Designing a minibinder against a DUF4148 domain-containing protein

A phenylalanine sits at the start of a loop on our target, a large aromatic side chain among mostly small or polar neighbours. The target is a DUF4148 domain-containing protein from Pseudomonadota, and the binder is a helical minibinder of 85 residues. Every structure and binding outcome here comes from computational prediction, and none has been measured.

The target sequence is: MKPIYLSAVFLLAMQATGLAQPIDSYTARLSSADHFNSTGQRLDSAAAIIRQDRANFYVYGNRDPDDEADSFFRSKDNRARLESMLNRGKFTPAARRAIVNGTPLIHVDIYEDSIDVAVEAD

The starting binder is: SFEEVIEKYGQDPSPLVRAFAEQLREAAEQSTAETPEDLFKDFQQAGKEFVEERAEEIKAEGDPAVGLGFKKLMGALWDVVQANQ

Predicted complex (target, then binder):
């Protein structure tokens, strides 16, 4: 059997499940520092805070033990897309409130045009 | 306490982070705020003014740890506000 057939079967099986595979996934702690920009102003939107976490990870080197890397938000252009992607994905009002008002551990699944964000149990 | 947080960052290895902390200490001394939340707004304003006044110095330093130090200091002060609610 040629390797080409195995690759085609894999791709069809992924589509047949009806579930898109994420491009990447990561877990991160949204620390108190992630709630502020570099002028000391408080960020009060979940999208801004999640974006700040990735900027702090990649640009400023702030990497807590709970923080994982990802391949997508390493790009500044992709971080600029984060708000629209969050608006298109799965993200509950309860998770939004927890992010804005606390320092939760989150899990992020990244798709081509959206992200799903959930708060994890500590 | 606010004072303990500001003192901690007044000992930061970065001169710019130390100066930022000193500007916040001065803002606290001059503040007429009656609540921790309103005092925190004075801290945010002082931080904004510091960055605006020292923009070229911060840019010339080019050290990402400086901006991160500012964010960490503000985060720690915010933790004090939250602990008082």
């Amino acid at each position: 059997m040629k390797p080409i057939y195995l690759s085609a079967v894999f791709l069809l099986a992924m589509q047949a499940t009806g579930l898109a595979q994420p491009i990447d996934s990561y877990t991160a702690r949204l620390s108190s520092a992630d709630h502020f920009n570099s002028t000391g102003q408080r960020l009060d939107s979940a999208a801004a805070i999640i974006r700040q976490d990735r900027a702090n990870f990649y640009v400023y080197g702030n990497r807590d033990p709970d923080d994982e890397a990802d391949s997508f938000f390493r790009s500044k252009d992709n971080r600029a897309r984060l708000e629209s992607m969050l608006n298109r994905g799965k993200f509950t009002p309860a998770a939004r409130r927890a992010i804005v008002n606390g320092t939760p551990l989150i899990h992020v699944d990244i798709y081509e045009d959206s992200i799903d964000v959930a708060v994890e149990a500590d | 306490s606010f004072e303990e947080v500001i003192e901690k960052y007044g000992q930061d290895p970065s001169p710019l982070v130390r100066a930022f902390a000193e500007q916040l200490r001065e803002a606290a001394e001059q503040s007429t705020a009656e609540t921790p939340e309103d005092l925190f707004k004075d801290f945010q304003q002082a931080g904004k003014e510091f960055v605006e006044e020292r923009a070229e110095e911060i840019k010339a330093e080019g050290d990402p740890a400086v901006g991160l130090g500012f964010k960490k200091l503000m985060g720690a002060l915010w933790d004090v506000v939250q602990a008082n609610q």

That phenylalanine is the target's Phe36, and its loop continues through Ser38, Thr39 and Gly40 toward Arg42 and Asp44. The binder meets it with helices 3 and 4, placing its Phe40, Met74 and Trp78 against Phe36. Helix 4 also reaches the target's Gln52, Asn56, Tyr60 and Asn62. We compare each variant with the working design, the best one so far, from which it is made.

We begin with K71I and W78E, both in binder helix 4. Predicted affinity following these changes turns out lower. Lys71 lies against the target's Ala33, Asn37 and Ser38 and hydrogen bonds to Gln52 and Asn56, while Trp78 covers the target's Phe36 and Arg42. The variant has no reliable bound arrangement. Isoleucine cannot make lysine's hydrogen bonds, and glutamate puts a charge where there was an aromatic face, so either change could be responsible.

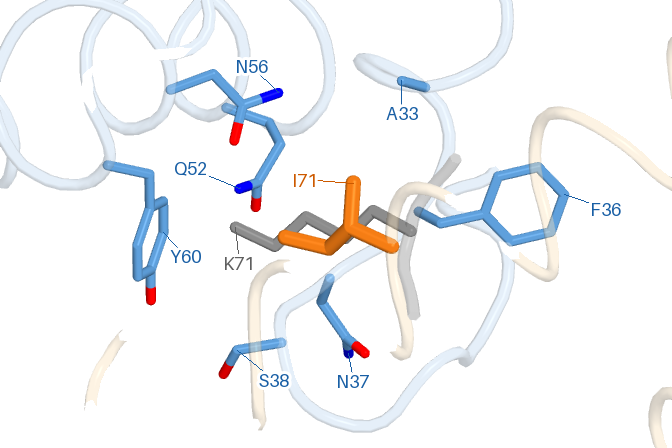
The binder's K71I change, with the old side chain in gray, the new one in orange, and target residues including Phe36, Gln52 and Asn56 in blue. These views use one predicted model apiece and draw its polar contacts as dashes; a bond that most other predictions lack is treated as absent in the text.

After K71T, the binder is predicted to hold the target more loosely than the working design does. Threonine touches the target's Ala33 and Phe36 and hydrogen bonds to the backbone of Asn37, and binder Trp78 picks up the target's Ser32 and His35. But the bonds to the target's Gln52 and Asn56 are gone, which suggests that threonine is too short to span this part of the site.

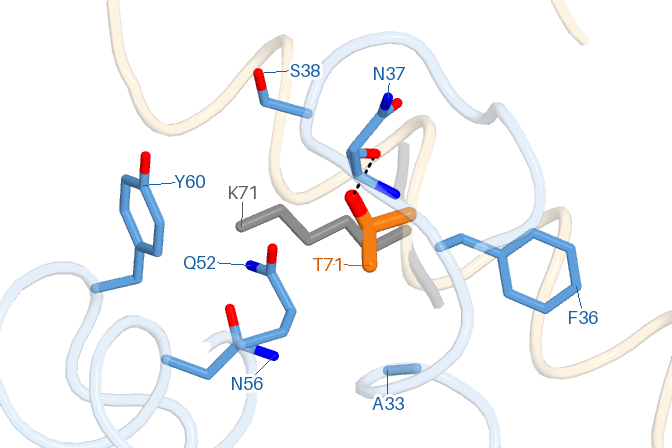
K71T beside target residues including Ala33, Phe36, Asn37, Gln52 and Asn56.

For K71W, the computed effect on binding is strongly unfavorable. Where lysine reaches past the target's loop to Gln52 and Asn56, tryptophan gives no placement we can trust. Its broad, rigid ring system may not fit a space that accepts a slender chain.

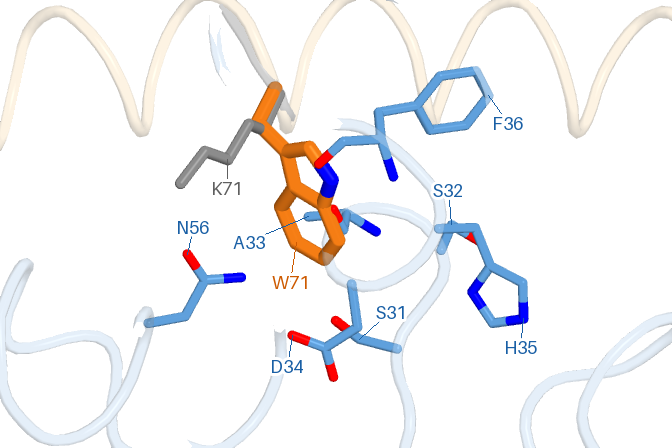
K71W laid onto the earlier design's pose, with target residues Ser31 through Phe36 and Asn56.

The pair V51Q and G75M appears highly detrimental to predicted binding. Val51, in helix 3, rests on the target's Thr39, and Gly75, in helix 4, just grazes the target's Ser32, Ala33 and Phe36. The new complex is too uncertain to read. Glycine may let the helix approach closely where methionine would crowd it, but we cannot separate that from making position 51 polar.

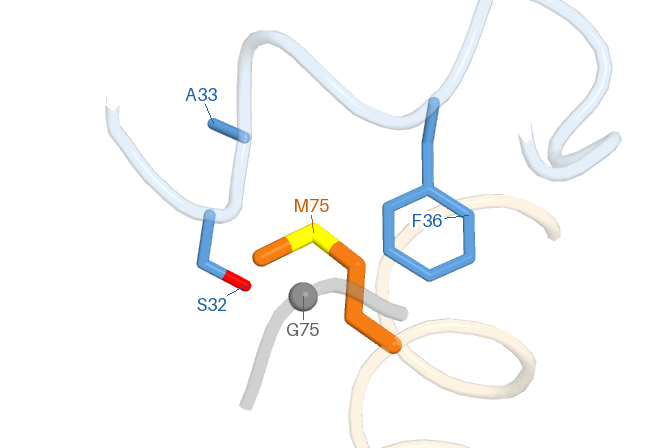
G75M with the target's Ser32, Ala33 and Phe36.

Next is K48E, in helix 3, and predicted affinity turns out much higher. Lysine only brushes the target's Thr39 and Gln41, and glutamate only brushes Gln41. Elsewhere, binder Phe70 settles onto the target's Thr39, and binder Trp78 spreads to Ser32 and His35. Binder Gln44 loses its backbone hydrogen bond to the target's Gln41, and binder Lys71 no longer rests on Gln52. The charge reversal might suit a loop carrying the target's Arg42, but the direct contacts do not explain so large a gain. We carry K48E forward.

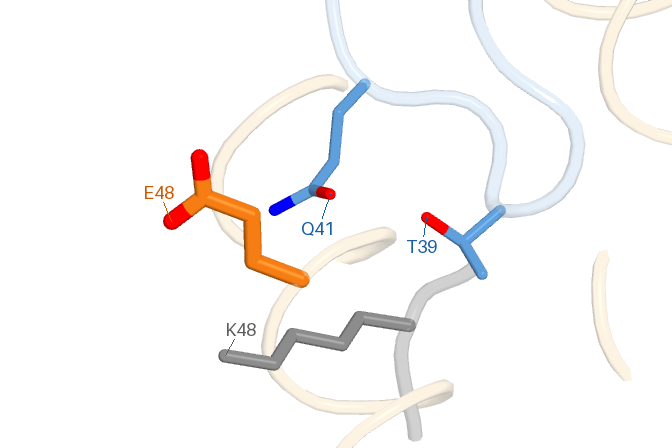
K48E with the target's Thr39 and Gln41.

After K71L, the modelled binder holds on far more loosely than the new working design. In that design, Lys71 runs along the target's Phe36, Asn37 and Ser38 and hydrogen bonds to Asn56. With leucine, no dependable complex emerges. Leucine is shorter, forked and nonpolar, so reach, shape or the missing hydrogen bond could each matter.

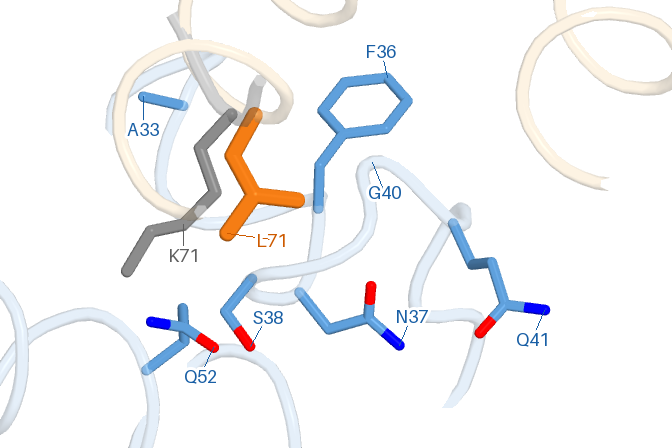
K71L laid onto the earlier design's pose, with target residues including Phe36, Asn37, Ser38 and Gln52.

One position along, K72F has a roughly neutral effect on predicted binding. Lys72 hardly meets the target's Ala33 and Asn62, whereas phenylalanine lies against both. Added contact need not bring added benefit, perhaps because these small or polar partners offer a ring little to bury. The working design keeps its lysine.

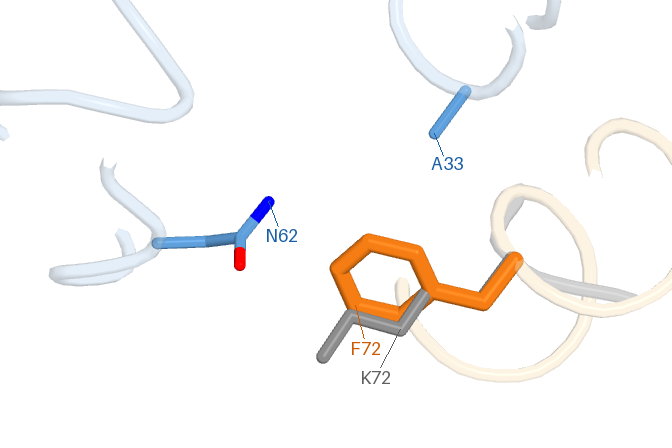
K72F with the target's Ala33 and Asn62.

Together, Q44R and K71M appear beneficial to predicted binding. In helix 3, Gln44 makes only glancing contact with the target's Arg42, and arginine now lies against it. Met71 gives up lysine's hydrogen bond but keeps the target's Phe36, Asn37 and Ser38, and also fits against Gln52, Asn56 and Tyr60. Methionine is long, flexible and unbranched like lysine, a shape that isoleucine, threonine, tryptophan and leucine all lack. That is a plausible reason for its fit, although this pair alone cannot assign the credit. Both changes join the working design.

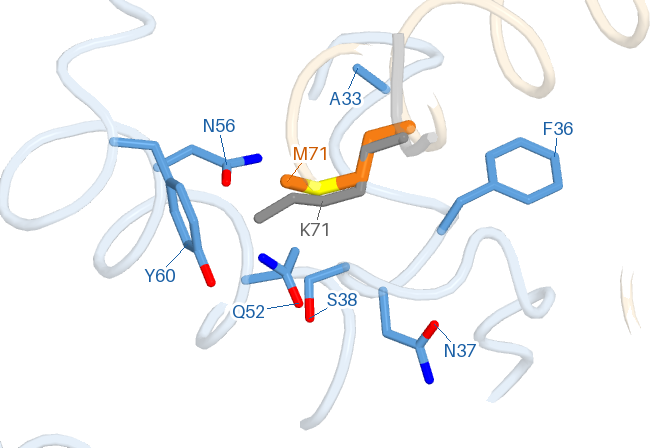
K71M among target residues including Phe36, Ser38, Gln52, Asn56 and Tyr60.

Following G47Q and G67A, computed affinity comes out higher. Gly47 has no lasting contact with the target, while glutamine reaches from helix 3 to hydrogen bond with the backbone of the target's Thr39 and lie along Gly40 and Gln41. In helix 4, Gly67 scarcely reaches the target's Ser38, while alanine's methyl group meets both Ser38 and Tyr60. Binder Val51, meanwhile, lets go of Thr39. Either new side chain may fill unused space, and replacing glycine generally steadies a helix as well. We keep both.

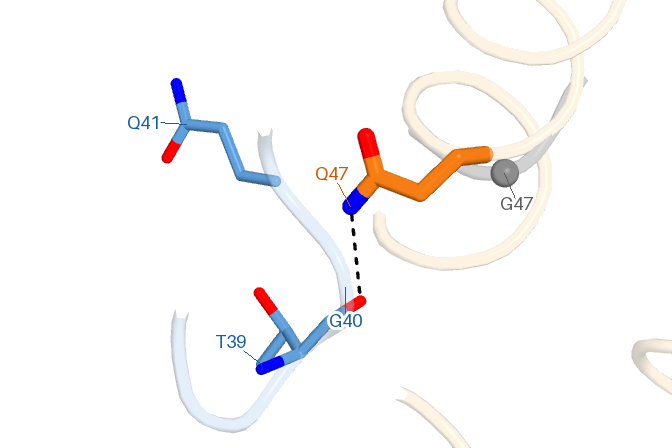
G47Q with the target's Thr39, Gly40 and Gln41.

With F70H and K72Y, the binder is expected to hold the target much more loosely. Histidine stays on the target's Thr39, as phenylalanine does. Tyrosine turns lysine's faint contact into packing against the target's Ala33 and Asn62, with a hydrogen bond to the latter, and binder Leu68 gains the target's Tyr60. However, binder Met71 loses the target's Phe36 and Gln52. That shift, or the more polar ring at position 70, may outweigh the additions.

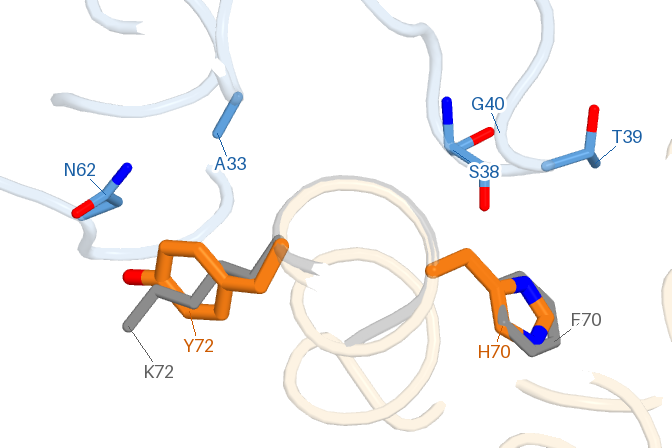
F70H and K72Y with the target's Ala33, Ser38, Thr39, Gly40 and Asn62.

For D79E, late in helix 4, the predicted effect is about neutral. Aspartate hydrogen bonds to the target's Ser32, and glutamate preserves that bond while adding some packing against the same serine. Either length seems able to deliver the carboxylate, and we stay with Asp79.

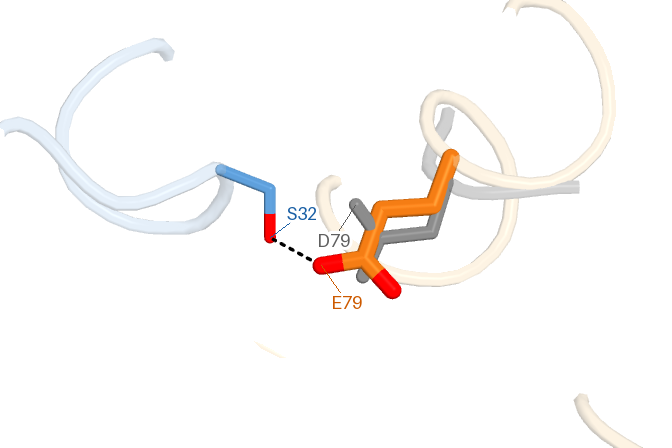
D79E with the target's Ser32.

The combination of R44D and Q47M appears very damaging to modelled binding. In the current working design, binder Arg44 lies against the target's Arg42 and forms a salt bridge with the target's Asp44, which happens to share its number. An aspartate on the binder keeps neither contact and might be repelled by that acid. Met47 still touches the target's Gly40 but loses Gln41 and the hydrogen bond to Thr39, while binder Val51 returns to Thr39. Both changes remove polar interactions, so we cannot blame just one.

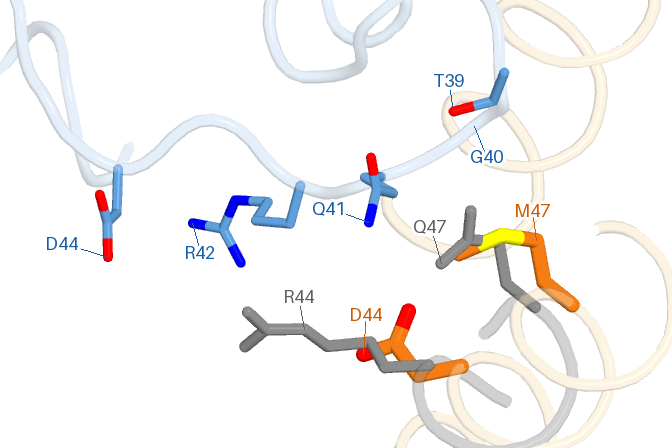
Q47M and R44D with the target's Thr39, Gly40, Gln41, Arg42 and Asp44.

Predicted affinity following M74Y turns out far lower. Met74 fits against the target's Phe36 and Gly40, and with tyrosine the binder cannot be placed with any certainty. Glycine leaves the target's backbone open to a close approach, and a pliable methionine probably follows that surface in a way a stiff, hydroxyl-tipped ring cannot.

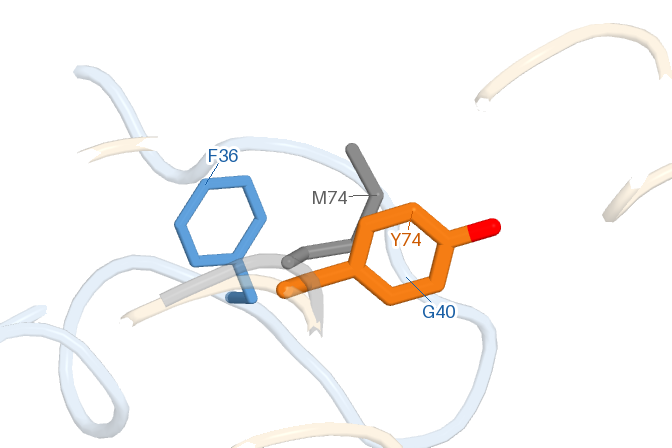
M74Y with the target's Phe36 and Gly40.

After R44W and I58T, the binder's predicted grip is much looser than the working design's. Tryptophan keeps contact with the target's Arg42 but cannot form the salt bridge to its Asp44. Ile58, further along helix 3, skims the target's Thr39, while threonine makes no consistent contact, and binder Met71 loses the target's Gln52. The bulky ring may sit awkwardly, or threonine may weaken the binder's own packing. The contacts do not settle which.

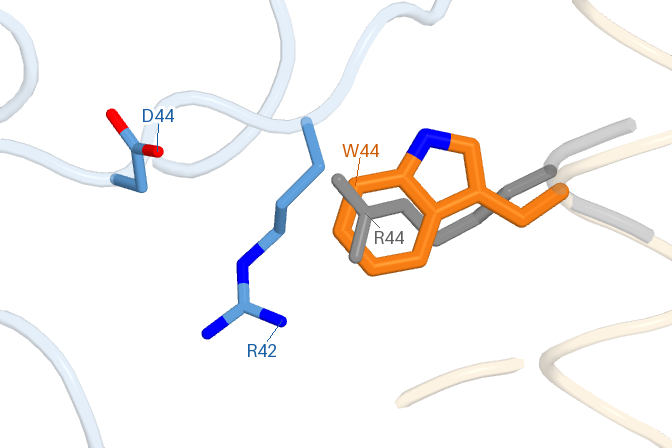
R44W with the target's Arg42 and Asp44.

For A67S with M74T, the computed effect on binding is strongly unfavorable. Serine retains alanine's contact with the target's Tyr60 but loses Ser38, and threonine retains methionine's contact with Phe36 but loses Gly40. Helix 3 is affected too: binder Arg44 stops packing against the target's Arg42, and binder Gln47 loses Gln41 and its bond to Thr39. Although binder Val51 and Leu68 gain the target's Thr39 and Tyr60 respectively, the two hydroxyl-bearing replacements together seem to unseat the binder from the loop.

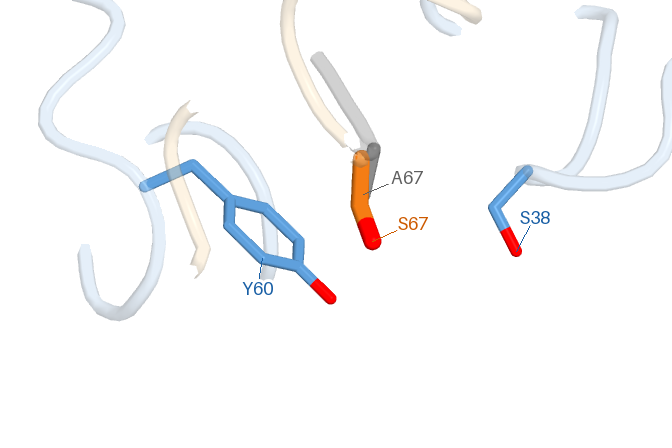
A67S with the target's Ser38 and Tyr60.

On its own, R44Q appears inconsequential for predicted binding. Glutamine gives up the salt bridge to the target's Asp44 and only grazes its Arg42, so arginine's contacts seem to be worth little. This points to K71M as the likelier source of their shared gain, and suggests that a lost salt bridge alone does not explain the variants containing R44D or R44W. The working design keeps Arg44.

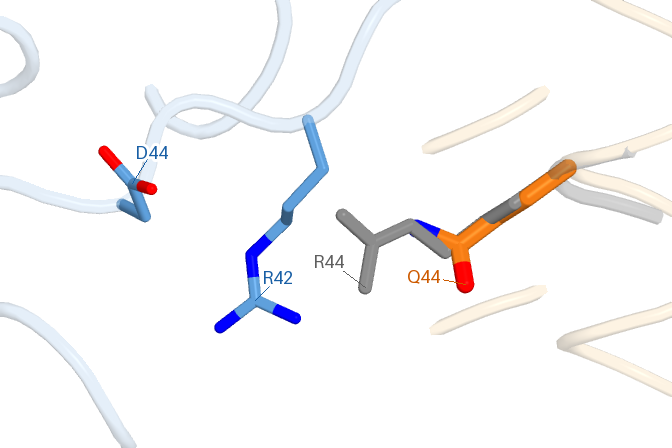
R44Q with the target's Arg42 and Asp44.

The best design overall therefore carries Q44R, G47Q, K48E, G67A and K71M. It is predicted to bind far better than the starting binder, and its interface is modelled with confidence.

Its sequence is: SFEEVIEKYGQDPSPLVRAFAEQLREAAEQSTAETPEDLFKDFRQAQEEFVEERAEEIKAEGDPAVALGFMKLMGALWDVVQANQ

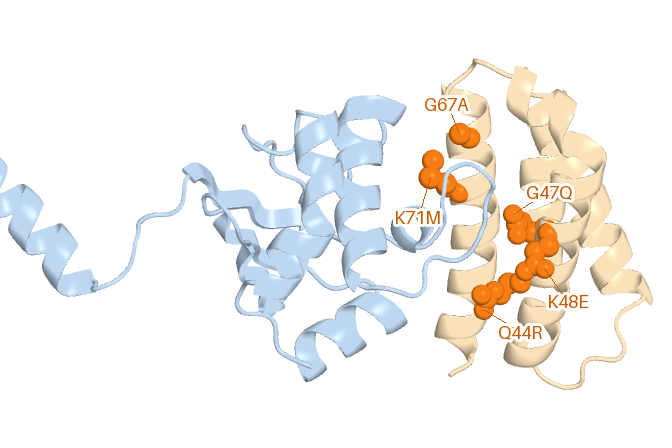
The whole final complex, with the target in pale blue, the binder in pale orange, and side chains that differ from the start as orange spheres.

So what does this target want from a binder? The predictions favor nonpolar cover for its Phe36, supplied by the binder's Phe40, Met71, Met74 and Trp78. Position 71 does best with a long, unbranched chain, and position 74 with methionine among the residues tried. Along the target's loop, they favor glutamate over lysine at binder position 48, and the pairing of a glutamine at 47, which bonds to the target's backbone, with a small alanine at 67. Binder Phe70 covers the target's Thr39, while binder Asp79 and Gln82 hydrogen bond to the target's Ser32 and the backbone of Asn101, respectively.

There is latitude on the binder for arginine or glutamine at 44, lysine or phenylalanine at 72, and either acid at 79. The predictions argue against short, branched or bulky residues at 71 and against tyrosine at 74. More tentatively, because these changes come only in pairs, they discourage crowding position 75, putting a charge at 78, making 70 more polar, or giving up the hydrogen bond from 47.